The binder has to cover a mixed surface on an amino acid-binding protein from Haloarcula: a helix with exposed nonpolar side chains, a strand edge with backbone groups to pair, and charged residues around the rim. Polar groups that lose their water on binding need new partners. All structures and binding effects here are computed, not measured, and may be mistaken.

Target sequence: MSDAQTDVRAYTLRLELVDEPGELLRSLRPIAEHGGNLLSIFHERGNVTPRGHIPVEVDIEATPDRFETIVDGLRDAGINVIQAGTERYSEGMTIILSGHLIDTDLSDTLSQIQETKSATVTDISLSAPAGASDISSARMKLATESGSTEEVLSVIRDIAEEKDLRLVEPLTTGGAE

Starting design, a 68-residue minibinder: PRLIEVAMEILEEFEKYPGLYFYFSSKPKEGKLIIFAIIYSEKKGEYKAFISDDLEEIKKEVREWLGI

Here is the predicted structure of the unmutated complex.
Amino acid sequence: MSDAQTDVRAYTLRLELVDEPGELLRSLRPIAEHGGNLLSIFHERGNVTPRGHIPVEVDIEATPDRFETIVDGLRDAGINVIQAGTERYSEGMTIILSGHLIDTDLSDTLSQIQETKSATVTDISLSAPAGASDISSARMKLATESGSTEEVLSVIRDIAEEKDLRLVEPLTTGGAE
Amino acid sequence: PRLIEVAMEILEEFEKYPGLYFYFSSKPKEGKLIIFAIIYSEKKGEYKAFISDDLEEIKKEVREWLGI
């Protein structure tokens, strides 16, 4: 046996699920069966593919061997695995909001962002969120239409000011070219 | 409890309702697992966050939010 091959690593899977009840639960079964430790799972609302499928991003911890078995199990179950690896793939922009996120109604904050024309939350990661009175932060990935990124950021700045949250805006998505 | 088990229990009860979209994550704190369940409802046009170390409390709150 090789002890060097038992290291647990973080992996990201991007799946496409049929838009039917029970498909998200069905996608979790191969992960649970093959010893994957679920870190997060996210339905990408508003990004339905041309075939009517729903993108899902799943973050797990597993050994490399278990990860490979999980991916095989997903495919054997007929689930379309778009990407599988240690790299996170995200198009659009990433923001961080910090402060009393829970105490100022996180659901309302997400709803206001989602009401922004041409913006959809595609990933969210929360940290230190014990209790409504605690300082917490959320890393959010947003899908934006071409040319609307500044309009979306302006809306998010207004939300952050209204709720007394700190906003960390993205480093330029196009890079410093 | 593990996040995957919690997520599967929540989905077993609630994924049958149409137009719901789910985000699950967790954080350990002081020997407990704090669960983050964030659900979007097309019918309501909103997200709702359900945050607790108690799965049954989350299910109760989701039922109340959905009116079931």
């Amino acid at each position: 046996m090789s002890d060097a091959q038992t290291d647990v690593r973080a992996y990201t899977l991007r799946l496409e699920l049929v838009d039917e009840p029970g498909e998200l639960l069905r996608s979790l079964r191969p992960i649970a069966e093959h010893g994957g430790n679920l870190l997060s799972i996210f339905h990408e609302r508003g990004n339905v593919t041309p075939r009517g499928h729903i993108p899902v991003e799943v973050d797990i911890e597993a050994t490399p061997d278990r990860f490979e078995t999980i991916v095989d199990g997903l495919r054997d179950a007929g689930i379309n695995v778009i990407q599988a690896g240690t790299e996170r793939y995200s198009e659009g922009m990433t923001i961080i909001l910090s402060g009393h996120l829970i105490d100022t109604d996180l659901s309302d904050t997400l709803s206001q962002i989602q009401e922004t024309k041409s913006a959809t939350v595609t990933d969210i990661s929360l940290s230190a969120p014990a209790g409504a009175s605690d300082i917490s932060s959320a890393r959010m990935k947003l899908a934006t239409e071409s040319g609307s990124t500044e309009e979306v950021l302006s809306v998010i700045r207004d939300i952050a000011e209204e709720k007394d949250l700190r906003l960390v805006e993205p480093l330029t998505t196009g890079g410093a070219e | 409890p593990r996040l995957i088990e919690v997520a599967m229990e929540i989905l077993e009860e609630f994924e049958k309702y149409p137009g719901l979209y789910f985000y699950f994550s967790s954080k350990p704190k002081e020997g407990k697992l704090i669960i983050f369940a964030i659900i979007y409802s097309e019918k309501k046009g909103e997200y709702k966050a359900f945050i607790s170390d108690d799965l049954e409390e989350i299910k109760k709150e989701v039922r109340e939010w959905l009116g079931i």

Residues belong to the binder unless marked as the target's. In the starting model, the binder's first helix lies against target L24, L25, L28 and L38, and E15 hydrogen-bonds to the backbone of target G22 through L25, where a helix begins. On the binder's first strand, F22 and F24 pair with the backbone of target H43 and I41. This design is the initial running best.

In trial 1, E15F with F24Y leaves a predicted weaker binder. F15 retains a backbone hydrogen bond to target G22, but its ring cannot replace the carboxylate's bonds to the start of the target helix, a likely cost. Y24 stays paired with target I41 and reaches target L38, while the pose shifts and Y23 loses target I124.

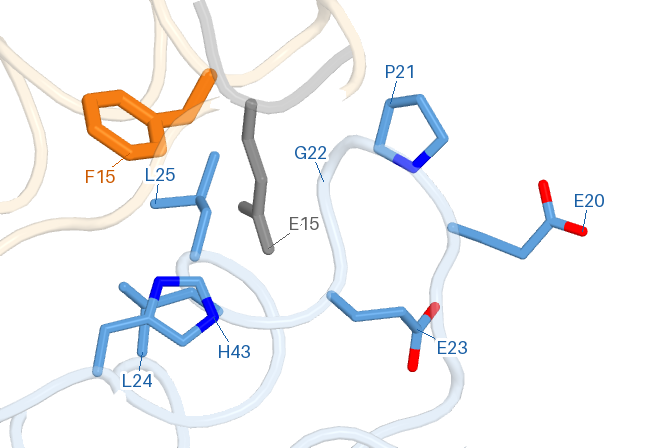
E15F near target G22 through L25, with the old side chain gray, the new one orange and target residues blue. Here and below, any dashes link polar atoms that lie close in one sampled model; the description keeps to bonds found in a majority of the models.

Trial 2 makes E15K and Y40V, which are predicted to be very harmful to binding. The complex cannot be modelled reliably, so the new contacts are unknown. A helix's first turn carries a partial positive charge that should suit glutamate and repel lysine. Valine also removes the ring that rested against target R45.

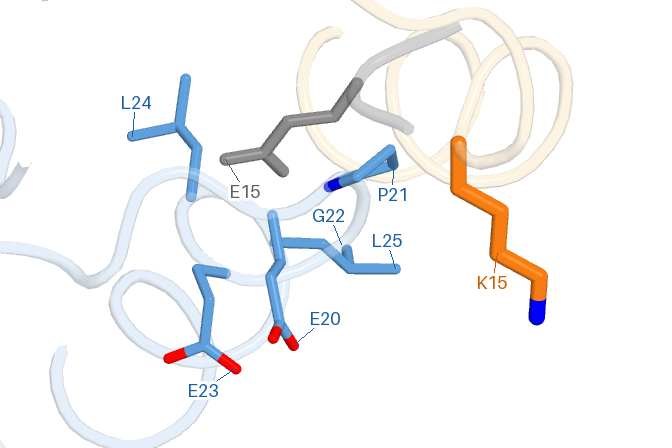
E15K beside target G22 through L25.

Trial 3's variant, L11F with I38N, shows neither gain nor loss in predicted binding. On the first helix, F11 keeps leucine's contacts with target L24 and L25 and adds target L28 and I41. N38, on the second strand, gives up only glancing contacts. The pose shifts and Y23 trades target I124 for target H43, so gains and losses may cancel.

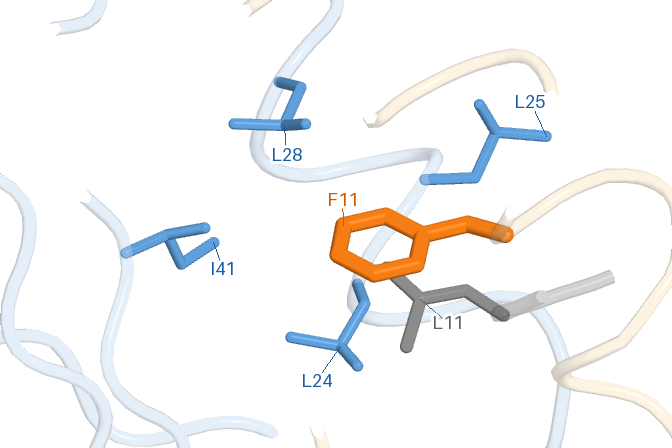
L11F among target L24, L25, L28 and I41.

With I4L, E15D, F24L and A37L, trial 4 is predicted to associate more readily and becomes the running best. D15 still hydrogen-bonds to the start of the target helix, and its shorter side chain may cost less to hold still. L4 exchanges target I31 for target L28, which L11 now also reaches, and P18 meets target P21. L24 preserves the pairing and packing with target I41, while L37 has no lasting target contact. No single substitution can take the credit.

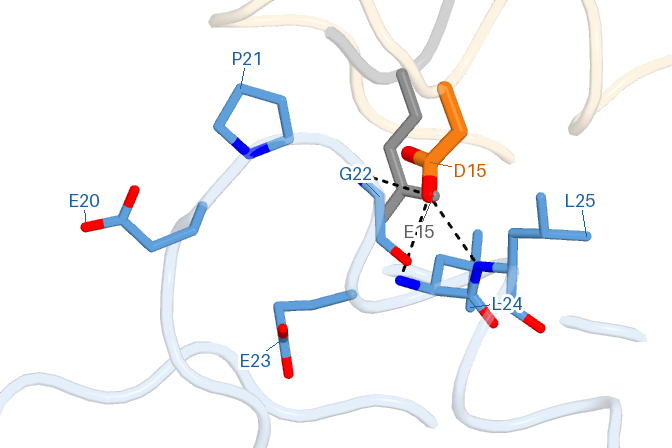
E15D beside target G22 through L25.

Predicted binding after L3F and I38W, in trial 5, is about unchanged. F3 covers target L38 and L39 as leucine does, suggesting room for a ring at this end of the helix. W38 loses isoleucine's contact with target L110, and F36 loses target L126, at little apparent cost.

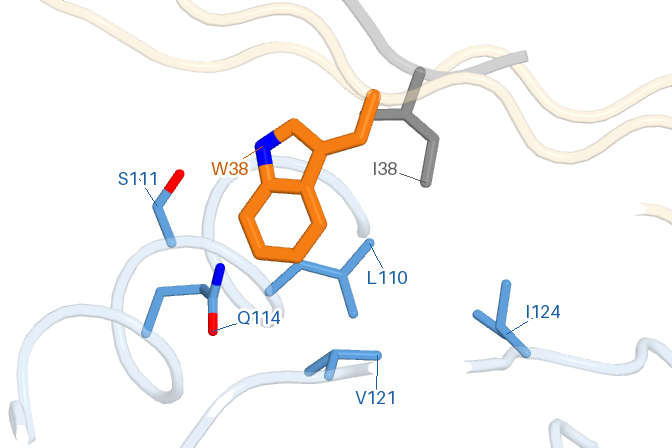
I38W with target L110, Q114 and I124.

In trial 6, M8R, E12D, Y23H and E46D leave a binder expected to be weaker. R8 and D12 only graze target L25, against which their predecessors sit closely, and R8 loses target L28. H23 keeps target F42 but drops tyrosine's hydrogen bonds and packing with target D123 and I124. D46 loses a marginal contact. Thinner coverage of both the target helix and its sheet may explain the decline.

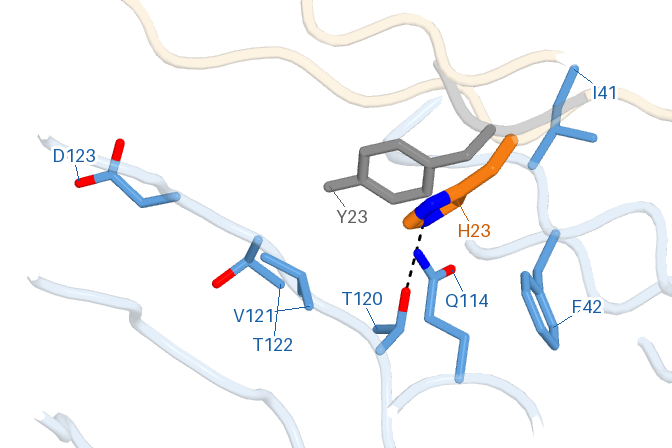
Y23H near target F42 and D123.

Trial 7 combines L3V, A7V, Y40R and K48L, which do great harm to modelled binding. V3 holds target L38 but no longer reaches target L39. V7 gains target L38, though branched valine is a poorer helix former than alanine. R40 replaces a ring against target R45 with a like charge that scarcely meets it, and L48 loses a faint contact. The pose shifts, and L24 loses its packing against target I41. Several of these changes could contribute.

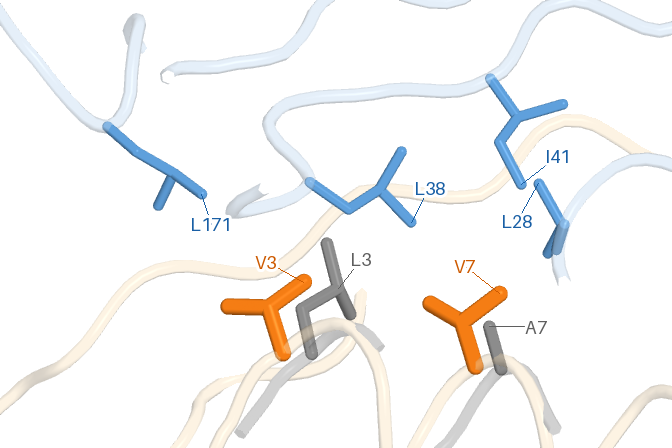
L3V and A7V near target L28, L38 and I41, with the old binder overlaid on the new pose.

The trial 8 variant, carrying L4K, L11K, D15E and Y40L, is predicted to bind far worse. No dependable arrangement emerges. L4 and L11 both lie against target leucines, so lysines there would probably bury unpaired charges. The loss of Y40's ring and the longer acid at position 15 may add to the damage.

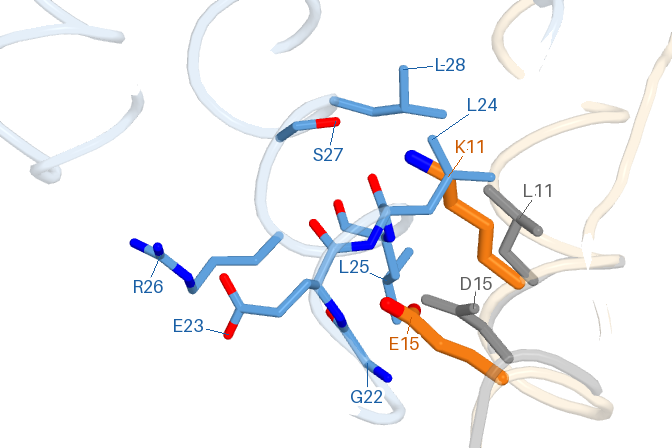
D15E and L11K near target G22 through L28, with the variant overlaid on the earlier design's pose.

With P1A, L3A, A7G and E12Q, trial 9 is expected to associate much less readily. A1 gains a backbone hydrogen bond to target N37 and Q12 keeps target L25. However, A3 loses target L39 and merely brushes target L38, G7 loses light contacts with target L38 and I41, and Y23 leaves target I124. Lost nonpolar surface and a helix loosened by glycine are plausible causes.

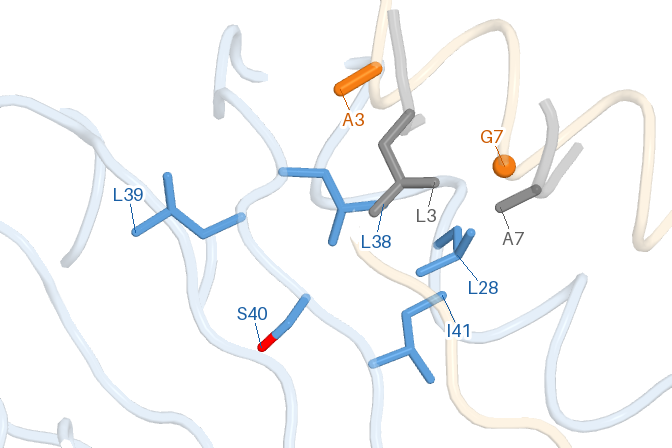
L3A and A7G near target L28, L38, L39 and I41.

Modelled binding after L3I and Y17F, in trial 10, is reduced. I3 touches target L38 but misses target L39, and the pose shifts. Like valine, isoleucine branches close to the backbone, which may limit its reach here. In the loop, F17 skims target P21 much as tyrosine does, though the missing hydroxyl could still matter.

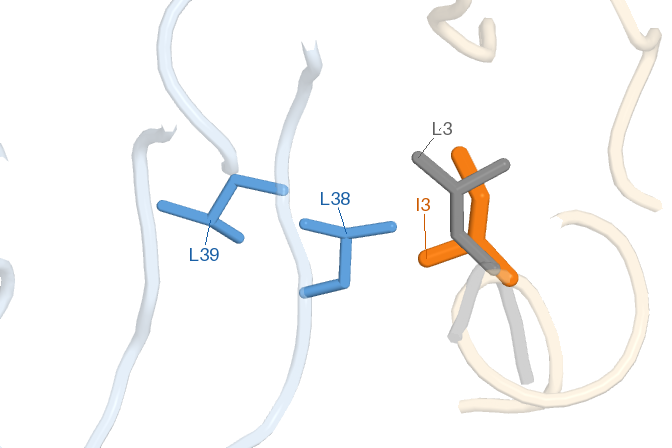
L3I beside target L38 and L39, with the old binder overlaid on the new pose.

In trial 11, L11R with K27Q leaves a far weaker binder by prediction. The model finds no trustworthy placement. K27 has only a slight contact with target S125, whereas L11 nestles among target L24, L25 and L28. A charge forced into that leucine patch is the likelier cause, consistent with the L11K variant.

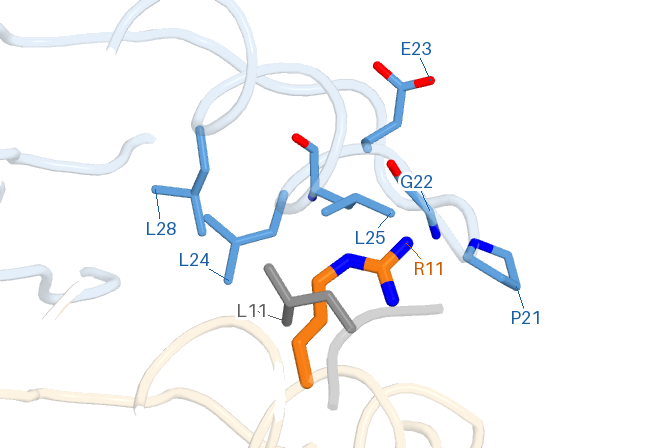
L11R near target L24, L25 and L28.

Trial 12 makes D15A and Y17F, which are computed to harm binding. A15 only brushes target P21 and G22, and aspartate's hydrogen bonds to the target helix disappear. F17 and P18 both lose target P21. The uncapped helix end is a reasonable explanation, but Y17F also appears in trial 10 and may share the blame.

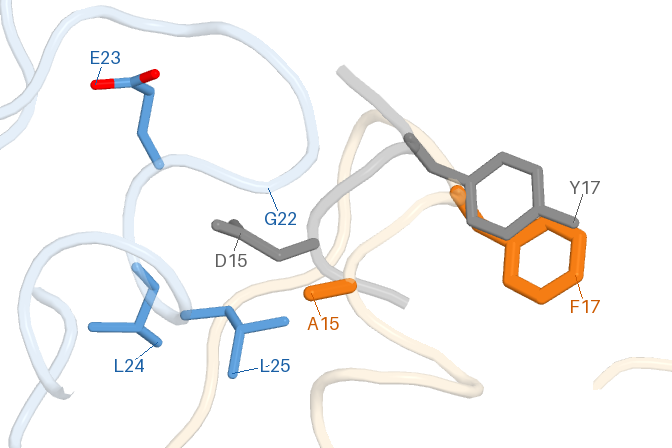
D15A and Y17F near target G22 through L25.

Trial 13's variant, with D15Y, F22D, L24F and K29V, binds far worse in the prediction. Its position on the target is unresolved. Y15 removes the capping carboxylate, and D22 puts a charge where phenylalanine lies against target L24 and H43; both are probably costly. F24 restores a starting residue, and K29 has no persistent target contact to lose.

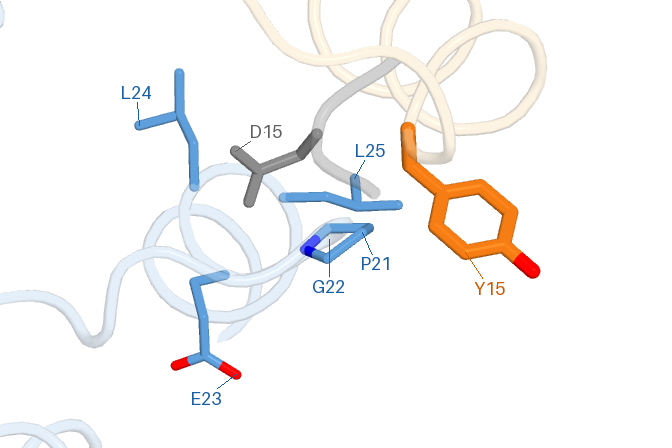
D15Y beside target P21 through L25.

With D15E, L24F, S25G and Y47F, trial 14 is predicted to associate less readily. E15 still caps the target helix, F24 still pairs with target I41, and F47 adds contact with target L110. G25 loses faint contacts and may loosen the strand, while L11 loses target L28 and P18 loses target P21. Those last losses undo gains from trial 4, hinting that the smaller D15 and L24 allow a closer fit.

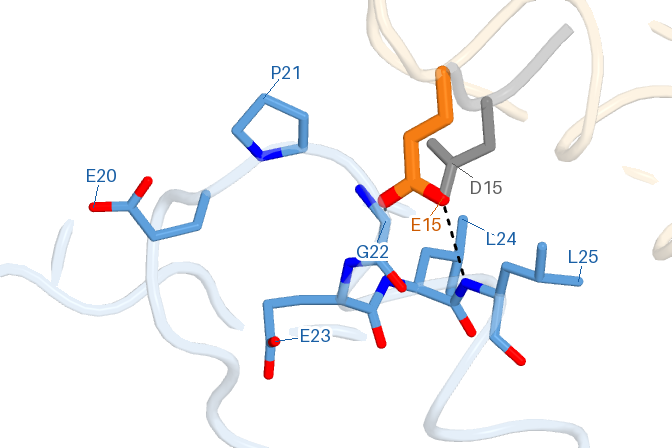
D15E beside target G22 through L25.

Computed binding after L4M and L11F, in trial 15, is essentially unchanged. M4 keeps leucine's contacts and adds target I31. F11 reaches target I41, but L24 stops packing against that residue and P18 loses target P21. The larger nonpolar side chains seem to redistribute contact without improving it.

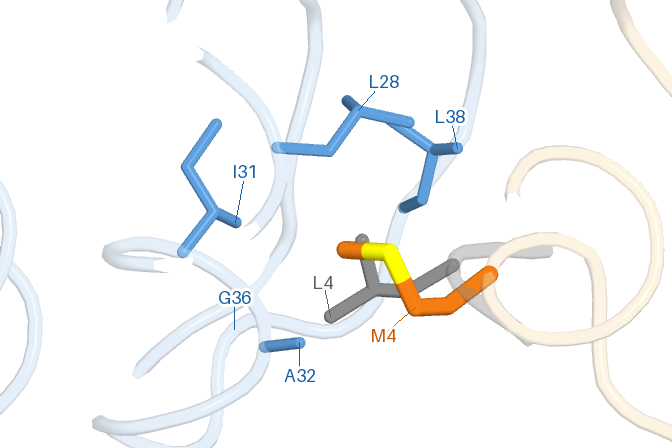
L4M among target L28, I31, A32 and L38.

In trial 16, E5P with E42D leaves a predicted stronger binder, which becomes the running best. In a loop, D42 forms a salt bridge with target R45, where glutamate makes no lasting contact. Position 5, early in the first helix, stays clear of the target as either residue, although proline could influence the helix's shape. The salt bridge is the simplest explanation for a gain despite lost contacts at I38 and Y47 and a lost hydrogen bond at Y23, but neither substitution is tested alone.

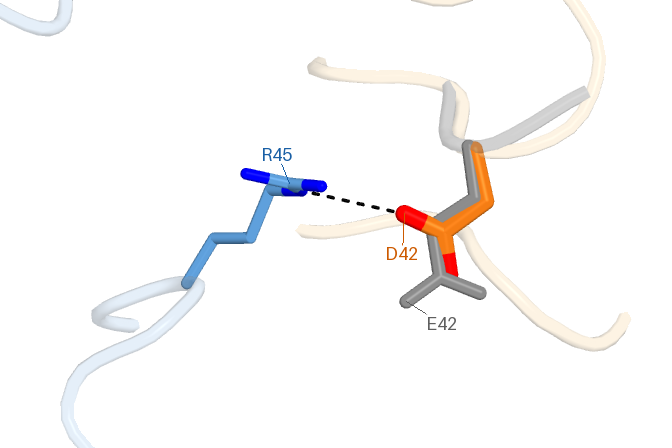
E42D beside target R45, with the old binder overlaid on the new pose.

The best design overall is that of trial 16, which carries I4L, E5P, E15D, F24L, A37L and E42D. It has a confidently modelled interface and is predicted to bind better than the starting design.

Final sequence: PRLLPVAMEILEEFDKYPGLYFYLSSKPKEGKLIIFLIIYSDKKGEYKAFISDDLEEIKKEVREWLGI

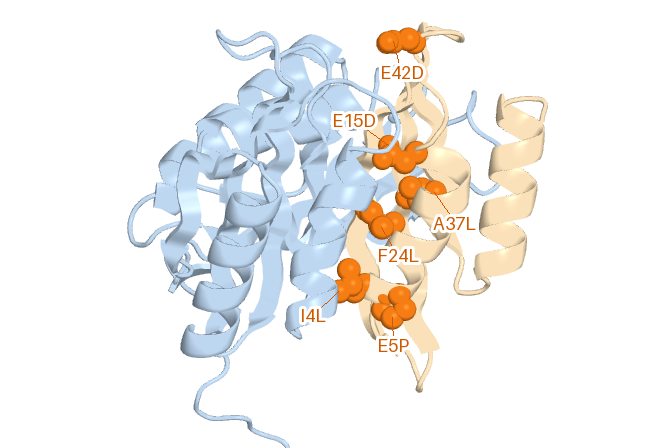
The whole final complex, with the target pale blue, the binder pale orange and side chains that differ from the start as orange spheres.

For this target, the predictions favor a nonpolar helix face at binder positions 3, 4, 8 and 11, covering target L24, L25, L28, L38 and L39. Leucine or phenylalanine suits positions 3 and 11, leucine or methionine suits position 4, and methionine serves at position 8. They also favor a carboxylate at position 15 to cap the target helix, with aspartate in the best design. F22 and L24 pair with the target strand at H43 and I41, Y23 covers target F42, and Y40 and D42 meet target R45 with a ring and an opposite charge. Because every trial changes several residues, these preferences are inferences. The predictions argue against positive charges on the nonpolar face, small or beta-branched residues at position 3, losing the acid at position 15, and replacing the aromatic residues at positions 22, 23 and 40.